The target is a PilZ domain-containing protein from Spirochaetota.

Target sequence: MNTQDLRKEYRIPANELPPEYTRFTILLGHEHEAEVQTADLSLGGFGFITDRTLDDFIQGSRLVLYPLGRDQPLYGIVVHAATTDKGTRVGVQLQELGGYQEYRTAIQKILQHIDRTNQS

Starting nanobody, numbered sequentially along the chain: QVQLQESGGGLVQAGGSLRLSCAASGSTSGIALMGWYRQAPGKEREFVAAIAYSGKRFYADSVKGRFTISRDNAKNTVYLQMNSLKPEDTAVYYCAVFVSAGGGELYWGQGTQVTVSS

Modelled complex:
Amino acid sequence: MNTQDLRKEYRIPANELPPEYTRFTILLGHEHEAEVQTADLSLGGFGFITDRTLDDFIQGSRLVLYPLGRDQPLYGIVVHAATTDKGTRVGVQLQELGGYQEYRTAIQKILQHIDRTNQS
Amino acid sequence: QVQLQESGGGLVQAGGSLRLSCAASGSTSGIALMGWYRQAPGKEREFVAAIAYSGKRFYADSVKGRFTISRDNAKNTVYLQMNSLKPEDTAVYYCAVFVSAGGGELYWGQGTQVTVSS
């Protein structure tokens, strides 16, 4: 275990993310795909804002999602959703399936870069 | 409610090719994503490839350029064409299907063995 594992709940805001993680595509029903804007990411979670209605994001339901420009499907479970002045805010708990290990490695590298920047 | 039937595994020499198939039956109207995972002995199950209903294809970095995924929506069947096979591709390959209806369900096949000898 390294010190990066202790930061599993730290959420990286979208403005500190590489471009490929600032937007995701989500699969809604078998024929529906939508792009959503990342609010924040962590090792275990994904938060986003969308103009889609709250009814599309029932707590406990599963989503398939993938970052813009990446070939790695992620699986998540909706843990909360709420209407805000900027749209529907949705929180998703990521599952250890699909491209999760590649995702985790990428997030760990981003966290290491943030740590180096903060120490300089 | 979804049954998966895999086929096409076997033994092949390095540099050879195999084609895996996975047919889904039952309550198939909500299949959003079909794909393949693999697991070698002593290793975690890893993503190989997937194809969305829209036709968007996904590949793990380790198989890009060698494997091609495709889908026949009329037959609810996903195919994995595996070319230029290497010994490190040896694994049990699992079909995986995500059905988005009813809050989402992920279904797994029984697995088919692929063995690549040098």

All structures here are computed, and the effect of each replacement is inferred from those predictions rather than measured.

## Step 1: binder Ala52 and Ser54

With threonine in place of Ala52 and arginine in place of Ser54, both in CDR2, predicted engagement with the target intensifies. Ala52 only grazes target Glu33, whereas the larger threonine rests against Leu27 on a target strand. Arg54 gives up the serine's hydrogen bond to target Glu33 and merely brushes that residue and Glu31. Elsewhere, binder Phe98 gains contact with target Leu63. Better nonpolar packing may explain the gain, though neither replacement is tested alone. Both are carried forward.

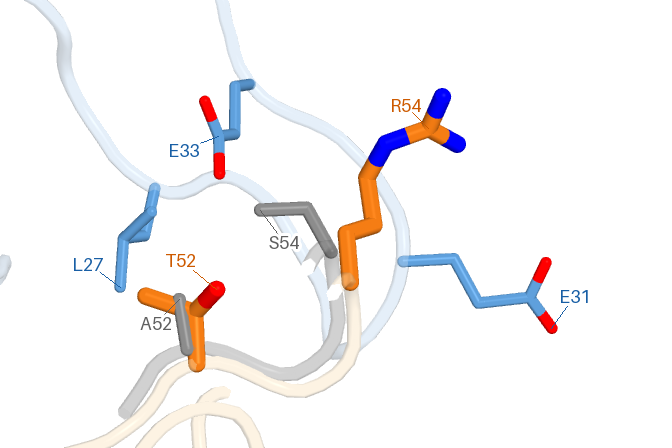
Thr52 and Arg54 near target Leu27, Glu31 and Glu33, with old side chains gray, new ones orange and target residues blue. The close-ups each come from a single predicted structure, whose polar contacts are dashed; the description keeps to bonds found in a majority of the models.

## Step 2: binder Gly30 and Thr52

Benchmarked against the best design so far, a variant with arginine in place of Gly30 and histidine in place of Thr52 ranks far lower for predicted binding. Gly30, in CDR1, lies at the fringe of target His30, and Thr52 leans on target Leu27. The variant has no reliable pose. A histidine ring may be too bulky beside Leu27, but the arginine could also be responsible. Neither is kept.

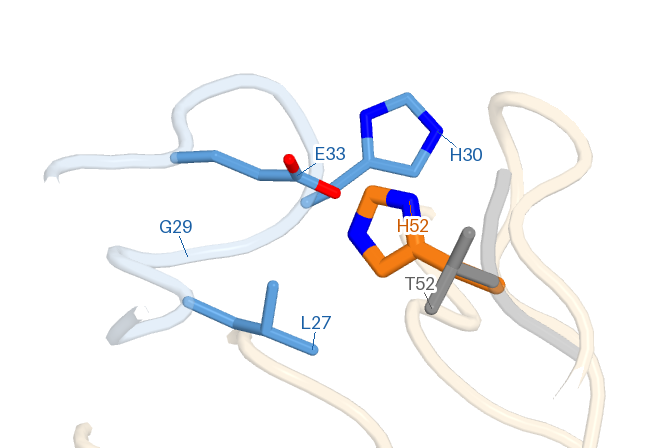
Histidine in place of Thr52, near target Leu27, Gly29, His30 and Glu33.

## Step 3: binder Gly30 and Gly103

With serine in place of Gly30 and threonine in place of Gly103, the binder is expected to track the best design so far closely. Like the glycine, Ser30 hardly reaches target His30. In CDR3, Thr103 adds contact with target Ser61 and preserves the backbone-to-backbone hydrogen bond with target Arg62, a bond that needs no particular side chain. The extra contact brings no evident benefit, and both glycines stay.

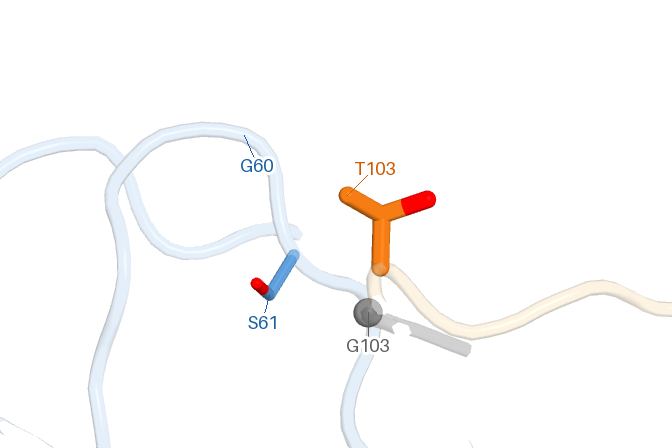
Threonine in place of Gly103, beside target Gly60 and Ser61.

## Step 4: binder Tyr53 and Phe98

Given lysine in place of Tyr53 and methionine in place of Phe98, the binder's engagement likely fades sharply. Tyr53, in CDR2, lies against the target loop at His30 and Glu31. Phe98, in CDR3, covers a strand surface formed by target Arg62, Leu63, Val64 and Tyr75. With both rings exchanged for flexible chains, no dependable pose emerges. Either loss could matter, and the pair is dropped.

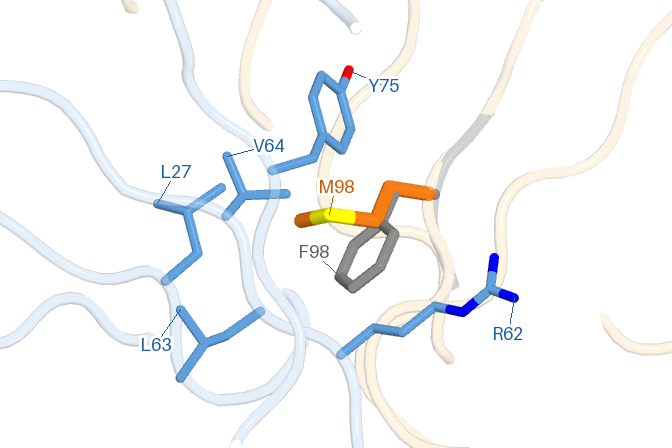
Methionine in place of Phe98, overlaid on the earlier pose near target Arg62, Leu63, Val64 and Tyr75.

## Step 5: binder Ile31 and Leu33

A variant with proline in place of Ile31 and glycine in place of Leu33, both in CDR1, ranks far below the best design so far for predicted binding. Ile31 only skims target His30, but Leu33 sits against target Val64 and Tyr75. The variant cannot be placed with confidence. Glycine removes a hydrophobic side chain and proline constrains the backbone, so either could unsettle the loop. Both are discarded.

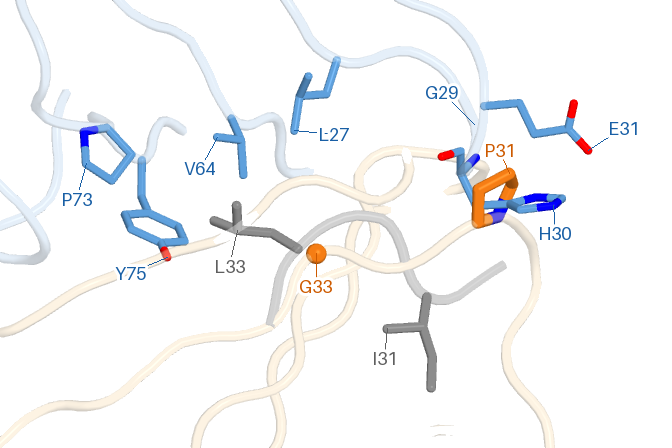
Pro31 and Gly33, overlaid on the earlier pose near target His30, Val64 and Tyr75.

## Step 6: binder Tyr53 and Ser100

As long as it carries phenylalanine in place of Tyr53 and threonine in place of Ser100, the binder is predicted to stay level with the best design so far. Phe53 meets target His30 and Glu31 just as tyrosine does. Thr100, in CDR3, keeps the contact with target Gly29 but loses the serine's hydrogen bond to the backbone of target His30. Neither that bond nor the tyrosine hydroxyl seems essential. The pair is not adopted.

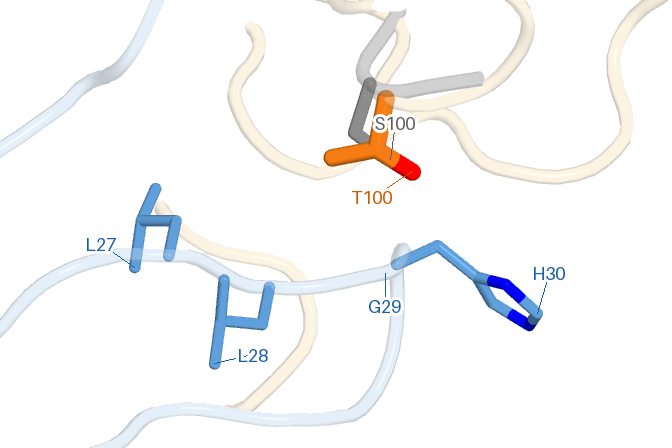
Threonine in place of Ser100, beside target Leu27, Leu28, Gly29 and His30.

## Step 7: binder Leu33 and Leu106

With glycine in place of Leu33 and methionine in place of Leu106, modelled engagement falls steeply. Leu33 normally contacts target Val64 and Tyr75, while Leu106, in CDR3, only grazes target Tyr75 and Leu97. No trustworthy pose remains. Methionine is a mild change at a marginal contact, so suspicion falls on Gly33, which this variant shares with step 5. Both leucines stay.

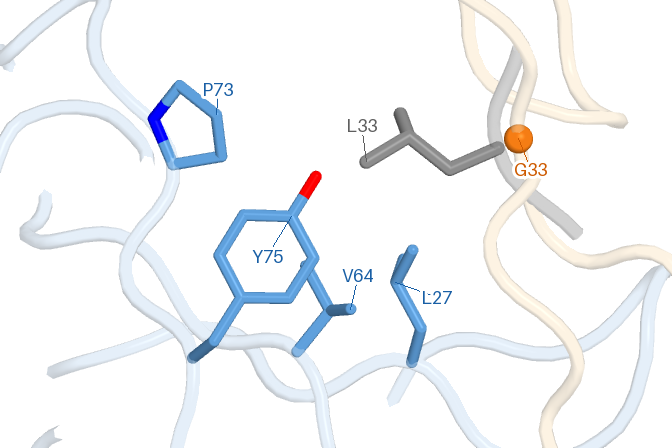
Glycine in place of Leu33, overlaid on the earlier pose near target Leu27, Val64, Pro73 and Tyr75.

## Step 8: binder Phe98 and Gly104

Set against the best design so far, a variant with histidine in place of Phe98 and serine in place of Gly104 ranks lower for predicted binding. The smaller, more polar ring still meets target Val64 and Tyr75 but no longer reaches Arg62 or Leu63. Ser104 touches target Arg62 and hydrogen-bonds to it through the backbone, where glycine made only slight contact, yet binder Gly103 loses its own backbone bond to that residue. Reduced ring coverage or a shifted CDR3 could account for the decline. Neither replacement is retained.

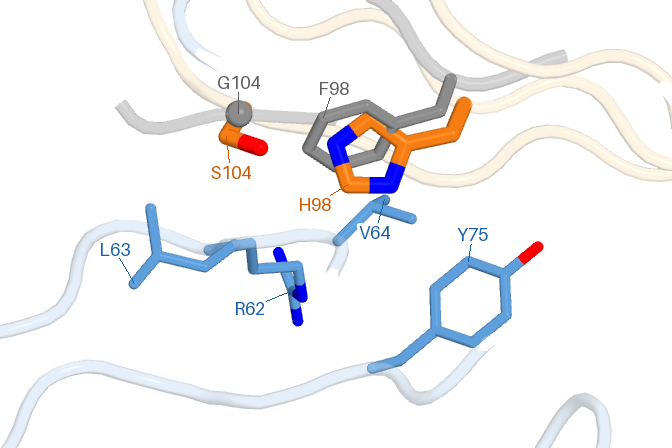
His98 and Ser104, near target Arg62, Leu63, Val64 and Tyr75.

## Step 9: binder Gly30 and Gly104

With asparagine in place of Gly30 and arginine in place of Gly104, the binder is expected to keep pace with the best design so far. Both glycines are marginal contacts. Asn30 now touches and hydrogen-bonds to target His30. Arg104 lies along target Arg62 and hydrogen-bonds to target Ser61 and the backbones of Asp56 and Arg62. Binder Leu106 settles onto target Tyr75, but Gly103 again loses its backbone bond. Polar groups must shed water to pair up, which may explain why the new bonds yield no net gain. The glycines remain.

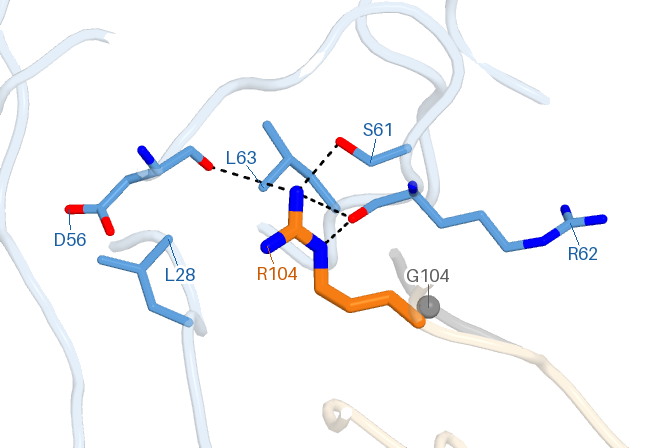
Arginine in place of Gly104, near target Asp56, Ser61 and Arg62.

## Step 10: binder Ser100 and Gly103

With alanine in place of Ser100 and asparagine in place of Gly103, engagement with the target likely strengthens. Ala100 gives up the hydrogen bond to the backbone of target His30 and nestles against target Leu28 as well as Gly29. Asn103 adds contact with target Ser61 while preserving the backbone bond to Arg62. Threonine made the same contacts at 103 without a gain in step 3, which hints that the small, nonpolar alanine helps, although it is not isolated. Both join the best design so far.

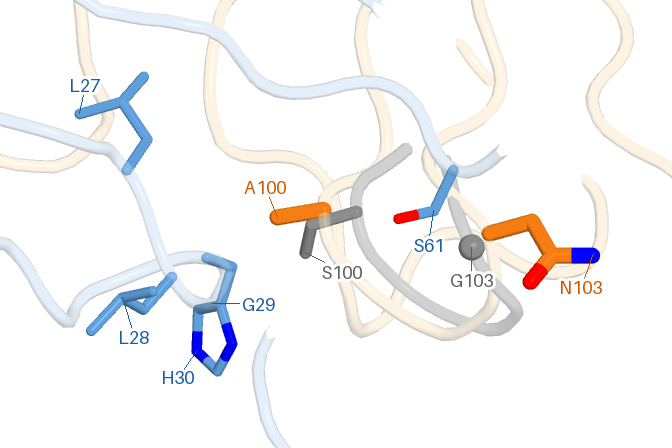
Ala100 and Asn103, near target Leu28, Gly29, His30 and Ser61.

## Step 11: binder Leu33

Compared with the best design so far, the variant with glycine in place of Leu33 ranks far lower for predicted binding. The leucine rests on target Val64, and without it there is no credible pose. This isolates a replacement that could by itself explain steps 5 and 7. Leucine probably supplies hydrophobic contact and may also steady CDR1, so it stays.

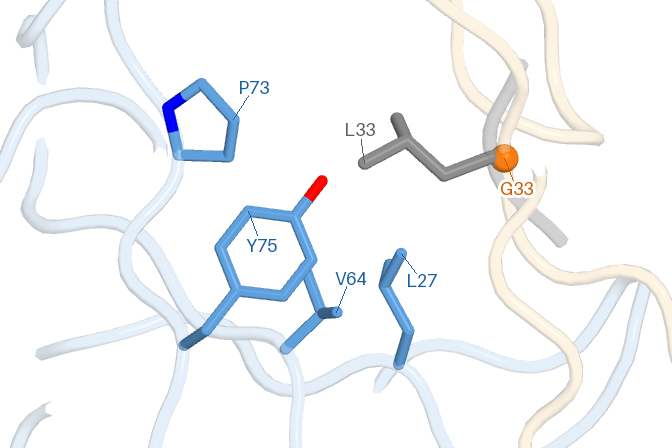
Glycine in place of Leu33, overlaid on the earlier pose near target Leu27, Val64, Pro73 and Tyr75.

## Step 12: binder Gly30 and Ala50

Carrying lysine in place of Gly30 and tryptophan in place of Ala50, the binder is predicted to fall far short of the best design so far. Lys30 makes fuller contact with target His30, and Trp50, in CDR2, reaches target Pro73 where alanine had no consistent partner. Binder Phe98 shifts from target Leu63 toward Tyr75, Phe58 leaves target Gln72, and Asn103 leaves target Ser61. The large ring may wedge the surfaces out of register, though a long basic residue at 30 also features in step 2. Both replacements are dropped.

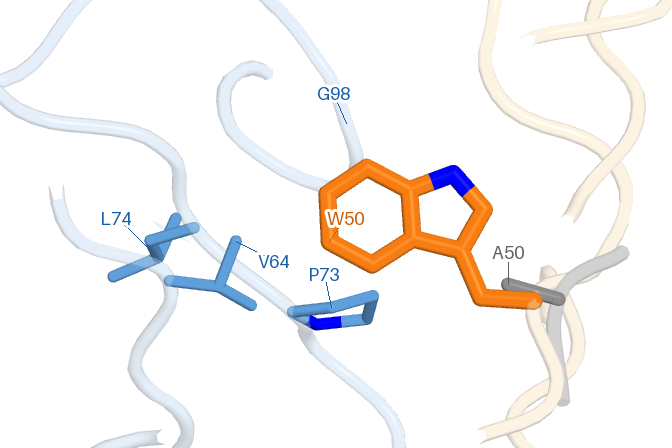
Tryptophan in place of Ala50, near target Val64, Pro73, Leu74 and Gly98.

## Step 13: binder Val99

With serine in place of Val99, in CDR3, predicted engagement increases. Neither side chain has a steady contact with the target, and the only change noted elsewhere is that binder Gly104 loses a backbone hydrogen bond to target Arg62. The contacts do not explain the gain, though an effect on loop shape is possible. Ser99 is carried forward.

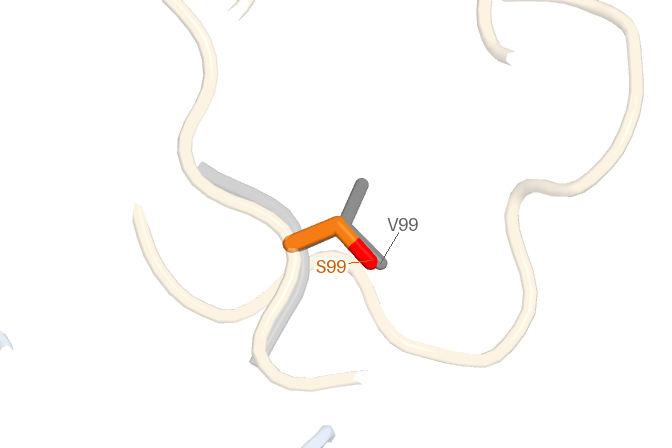
Serine in place of Val99, with no target residue close enough to draw.

## Step 14: binder Phe98

Benchmarked against the best design so far, methionine in place of Phe98 ranks far lower for predicted binding. Methionine keeps the contacts with target Arg62, Leu63 and Val64 and even adds Tyr75. However, binder Ala32 and Leu33 both leave target Leu27, with Leu33 moving to Tyr75, and framework Tyr37 leaves target Leu97. The rigid ring may seat the whole binder in a way a flexible chain cannot, which also fits the milder decline with histidine in step 8. Phe98 stays.

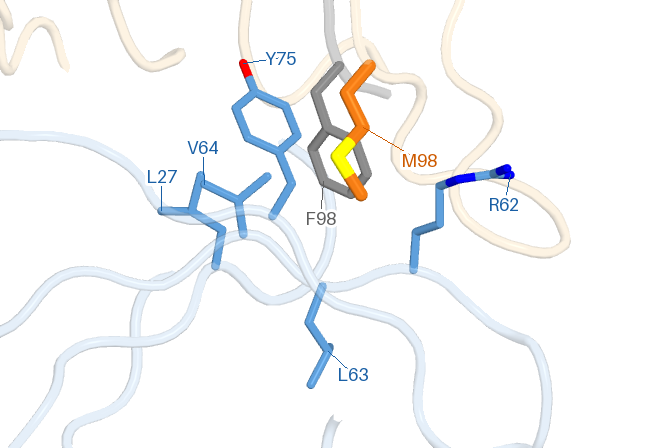
Methionine in place of Phe98, near target Leu27, Arg62, Leu63, Val64 and Tyr75.

## Step 15: binder Ala32 and Tyr53

With serine in place of Ala32 and histidine in place of Tyr53, the binder is expected to trail the best design so far by a wide margin. In CDR1, Ala32 contacts target Leu27, whereas Ser32 lies against target His30. His53 keeps the tyrosine's partners, target His30 and Glu31. Binder Tyr37 and Trp108 both lose target Leu97, and Asn103 loses a hydrogen bond to target Ser61. New contacts, including a hydrogen bond from Tyr37 to target Tyr75, apparently cannot offset the lost nonpolar packing. Neither replacement is isolated, and neither is kept.

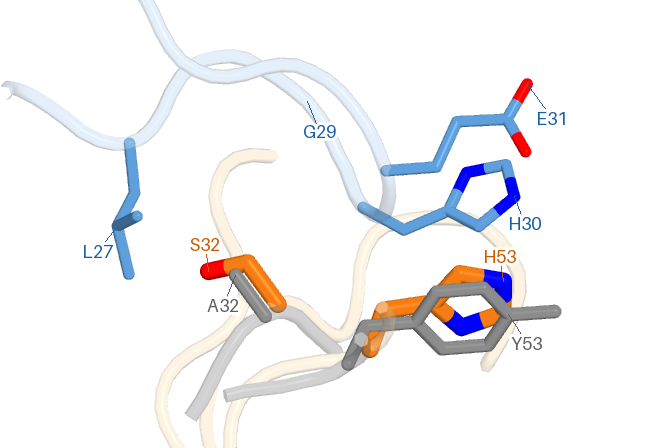
Ser32 and His53, near target Leu27, Gly29, His30 and Glu31.

## Step 16: binder Glu105

With glycine in place of Glu105, in CDR3, engagement with the target likely weakens. The glutamate forms a salt bridge with target Arg62, which glycine scarcely reaches. Binder Asn103 also loses its hydrogen bond to target Ser61, while Leu33 gains contact with target Pro73 and Tyr37 bonds to target Tyr75. The charge pair probably helps hold CDR3 against this strand, and Glu105 is retained.

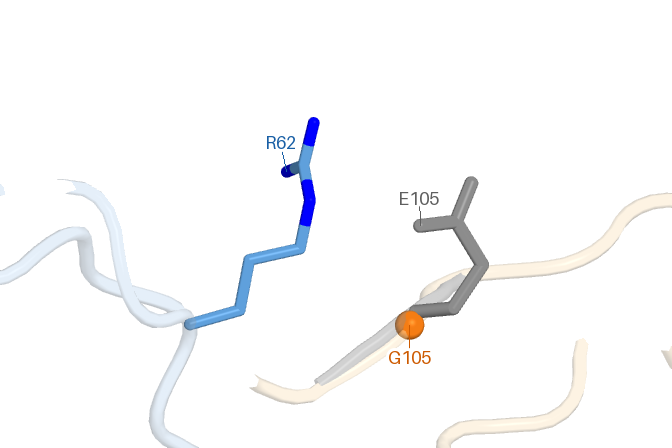
Glycine in place of Glu105, beside target Arg62.

## Step 17: binder Asn103

A variant with leucine in place of Asn103 ranks about equally with the best design so far for predicted binding. Leucine gives up the hydrogen bond to target Ser61 but still touches it, and also reaches target Ile58. The backbone bond to target Arg62 persists, as with glycine, threonine and asparagine, so this position seems to accept varied side chains. Asn103 stays.

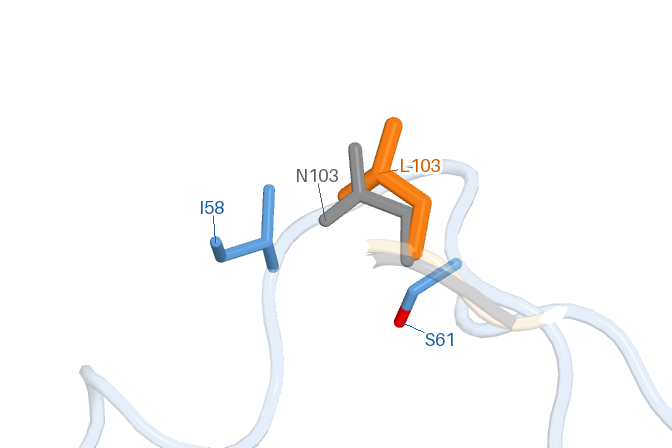
Leucine in place of Asn103, beside target Ile58 and Ser61.

## Step 18: binder Tyr53 and Phe98

With asparagine in place of Tyr53 and isoleucine in place of Phe98, the binder is predicted to underperform the best design so far badly. The rings that meet target His30 and Glu31 and the Arg62 to Val64 strand are both gone, and, as in step 4, the pose becomes uncertain. Branched isoleucine may be a poor substitute for a flat ring, though asparagine could share the blame. Both are discarded.

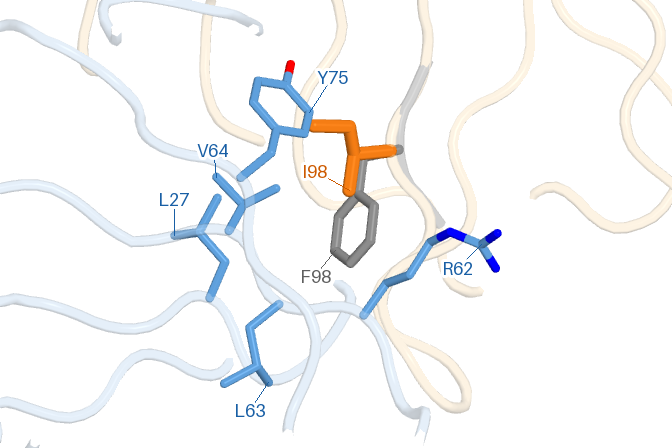
Isoleucine in place of Phe98, overlaid on the earlier pose near target Arg62, Leu63, Val64 and Tyr75.

## Step 19: binder Phe98 and Leu106

With methionine in place of Phe98 and aspartate in place of Leu106, modelled engagement fades markedly. Met98 leaves target Arg62, Leu63 and Val64 for Tyr75. Asp106 trades the leucine's contact with target Tyr75 for a salt bridge to Arg62. As in step 14, binder Leu33 slips from target Leu27 to Tyr75 and Tyr37 loses target Leu97; Asn103 also loses its bond to target Ser61. The new charge pair does not rescue Met98, and neither replacement is kept.

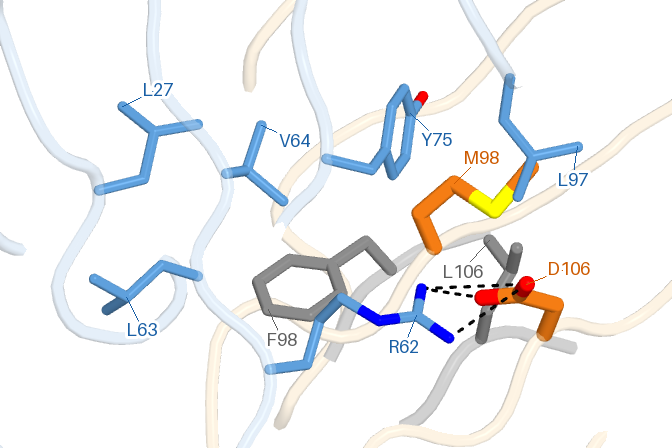
Met98 and Asp106, near target Arg62, Val64, Tyr75 and Leu97.

## What the predictions favor

The overall best design comes from step 13 and carries Thr52, Arg54, Ser99, Ala100 and Asn103. It ranks far above the start for predicted binding, with a confidently modelled interface.

Final sequence: QVQLQESGGGLVQAGGSLRLSCAASGSTSGIALMGWYRQAPGKEREFVAAITYRGKRFYADSVKGRFTISRDNAKNTVYLQMNSLKPEDTAVYYCAVFSAAGNGELYWGQGTQVTVSS

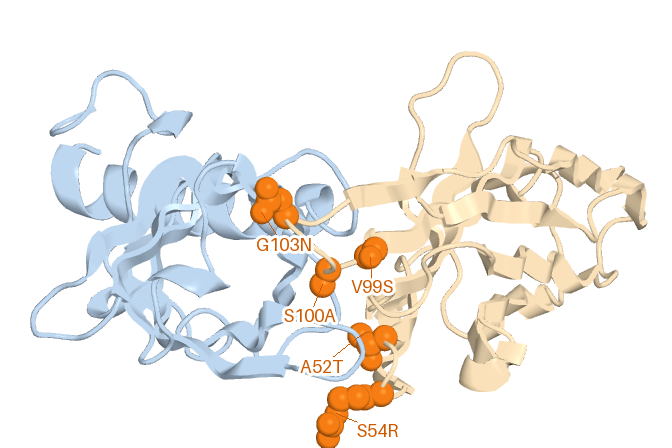
The final complex, with the target pale blue, the binder pale orange and side chains that differ from the start as orange spheres.

The predictions favor a binder that covers the target's strands with closely fitted nonpolar side chains. Single replacements give the clearest evidence: phenylalanine at 98 over target Arg62 to Val64, leucine at 33 by target Leu27 and Val64, and glutamate at 105 paired with target Arg62. Serine is preferred to valine at 99, for reasons the contacts leave open.

Paired replacements suggest compact side chains at 32, 52 and 100 against target Leu27 and Leu28, and tyrosine or phenylalanine at 53 against target His30 and Glu31. Position 103 tolerates several side chains while its backbone pairs with target Arg62. Binder Tyr37, Phe47, Lys56, Phe58 and Trp108, never varied, extend the interface over target Tyr66, Asp71 to Pro73, Leu97 and Gly98.

The changes to avoid are glycine at 33 or 105 and loss of the phenyl ring at 98. Less certainly, the predictions disfavor bulky rings at 50 or 52, long basic residues at 30, and polar replacements at 32 or 53. Extra hydrogen bonds or salt bridges are not expected to make up for disturbed nonpolar packing.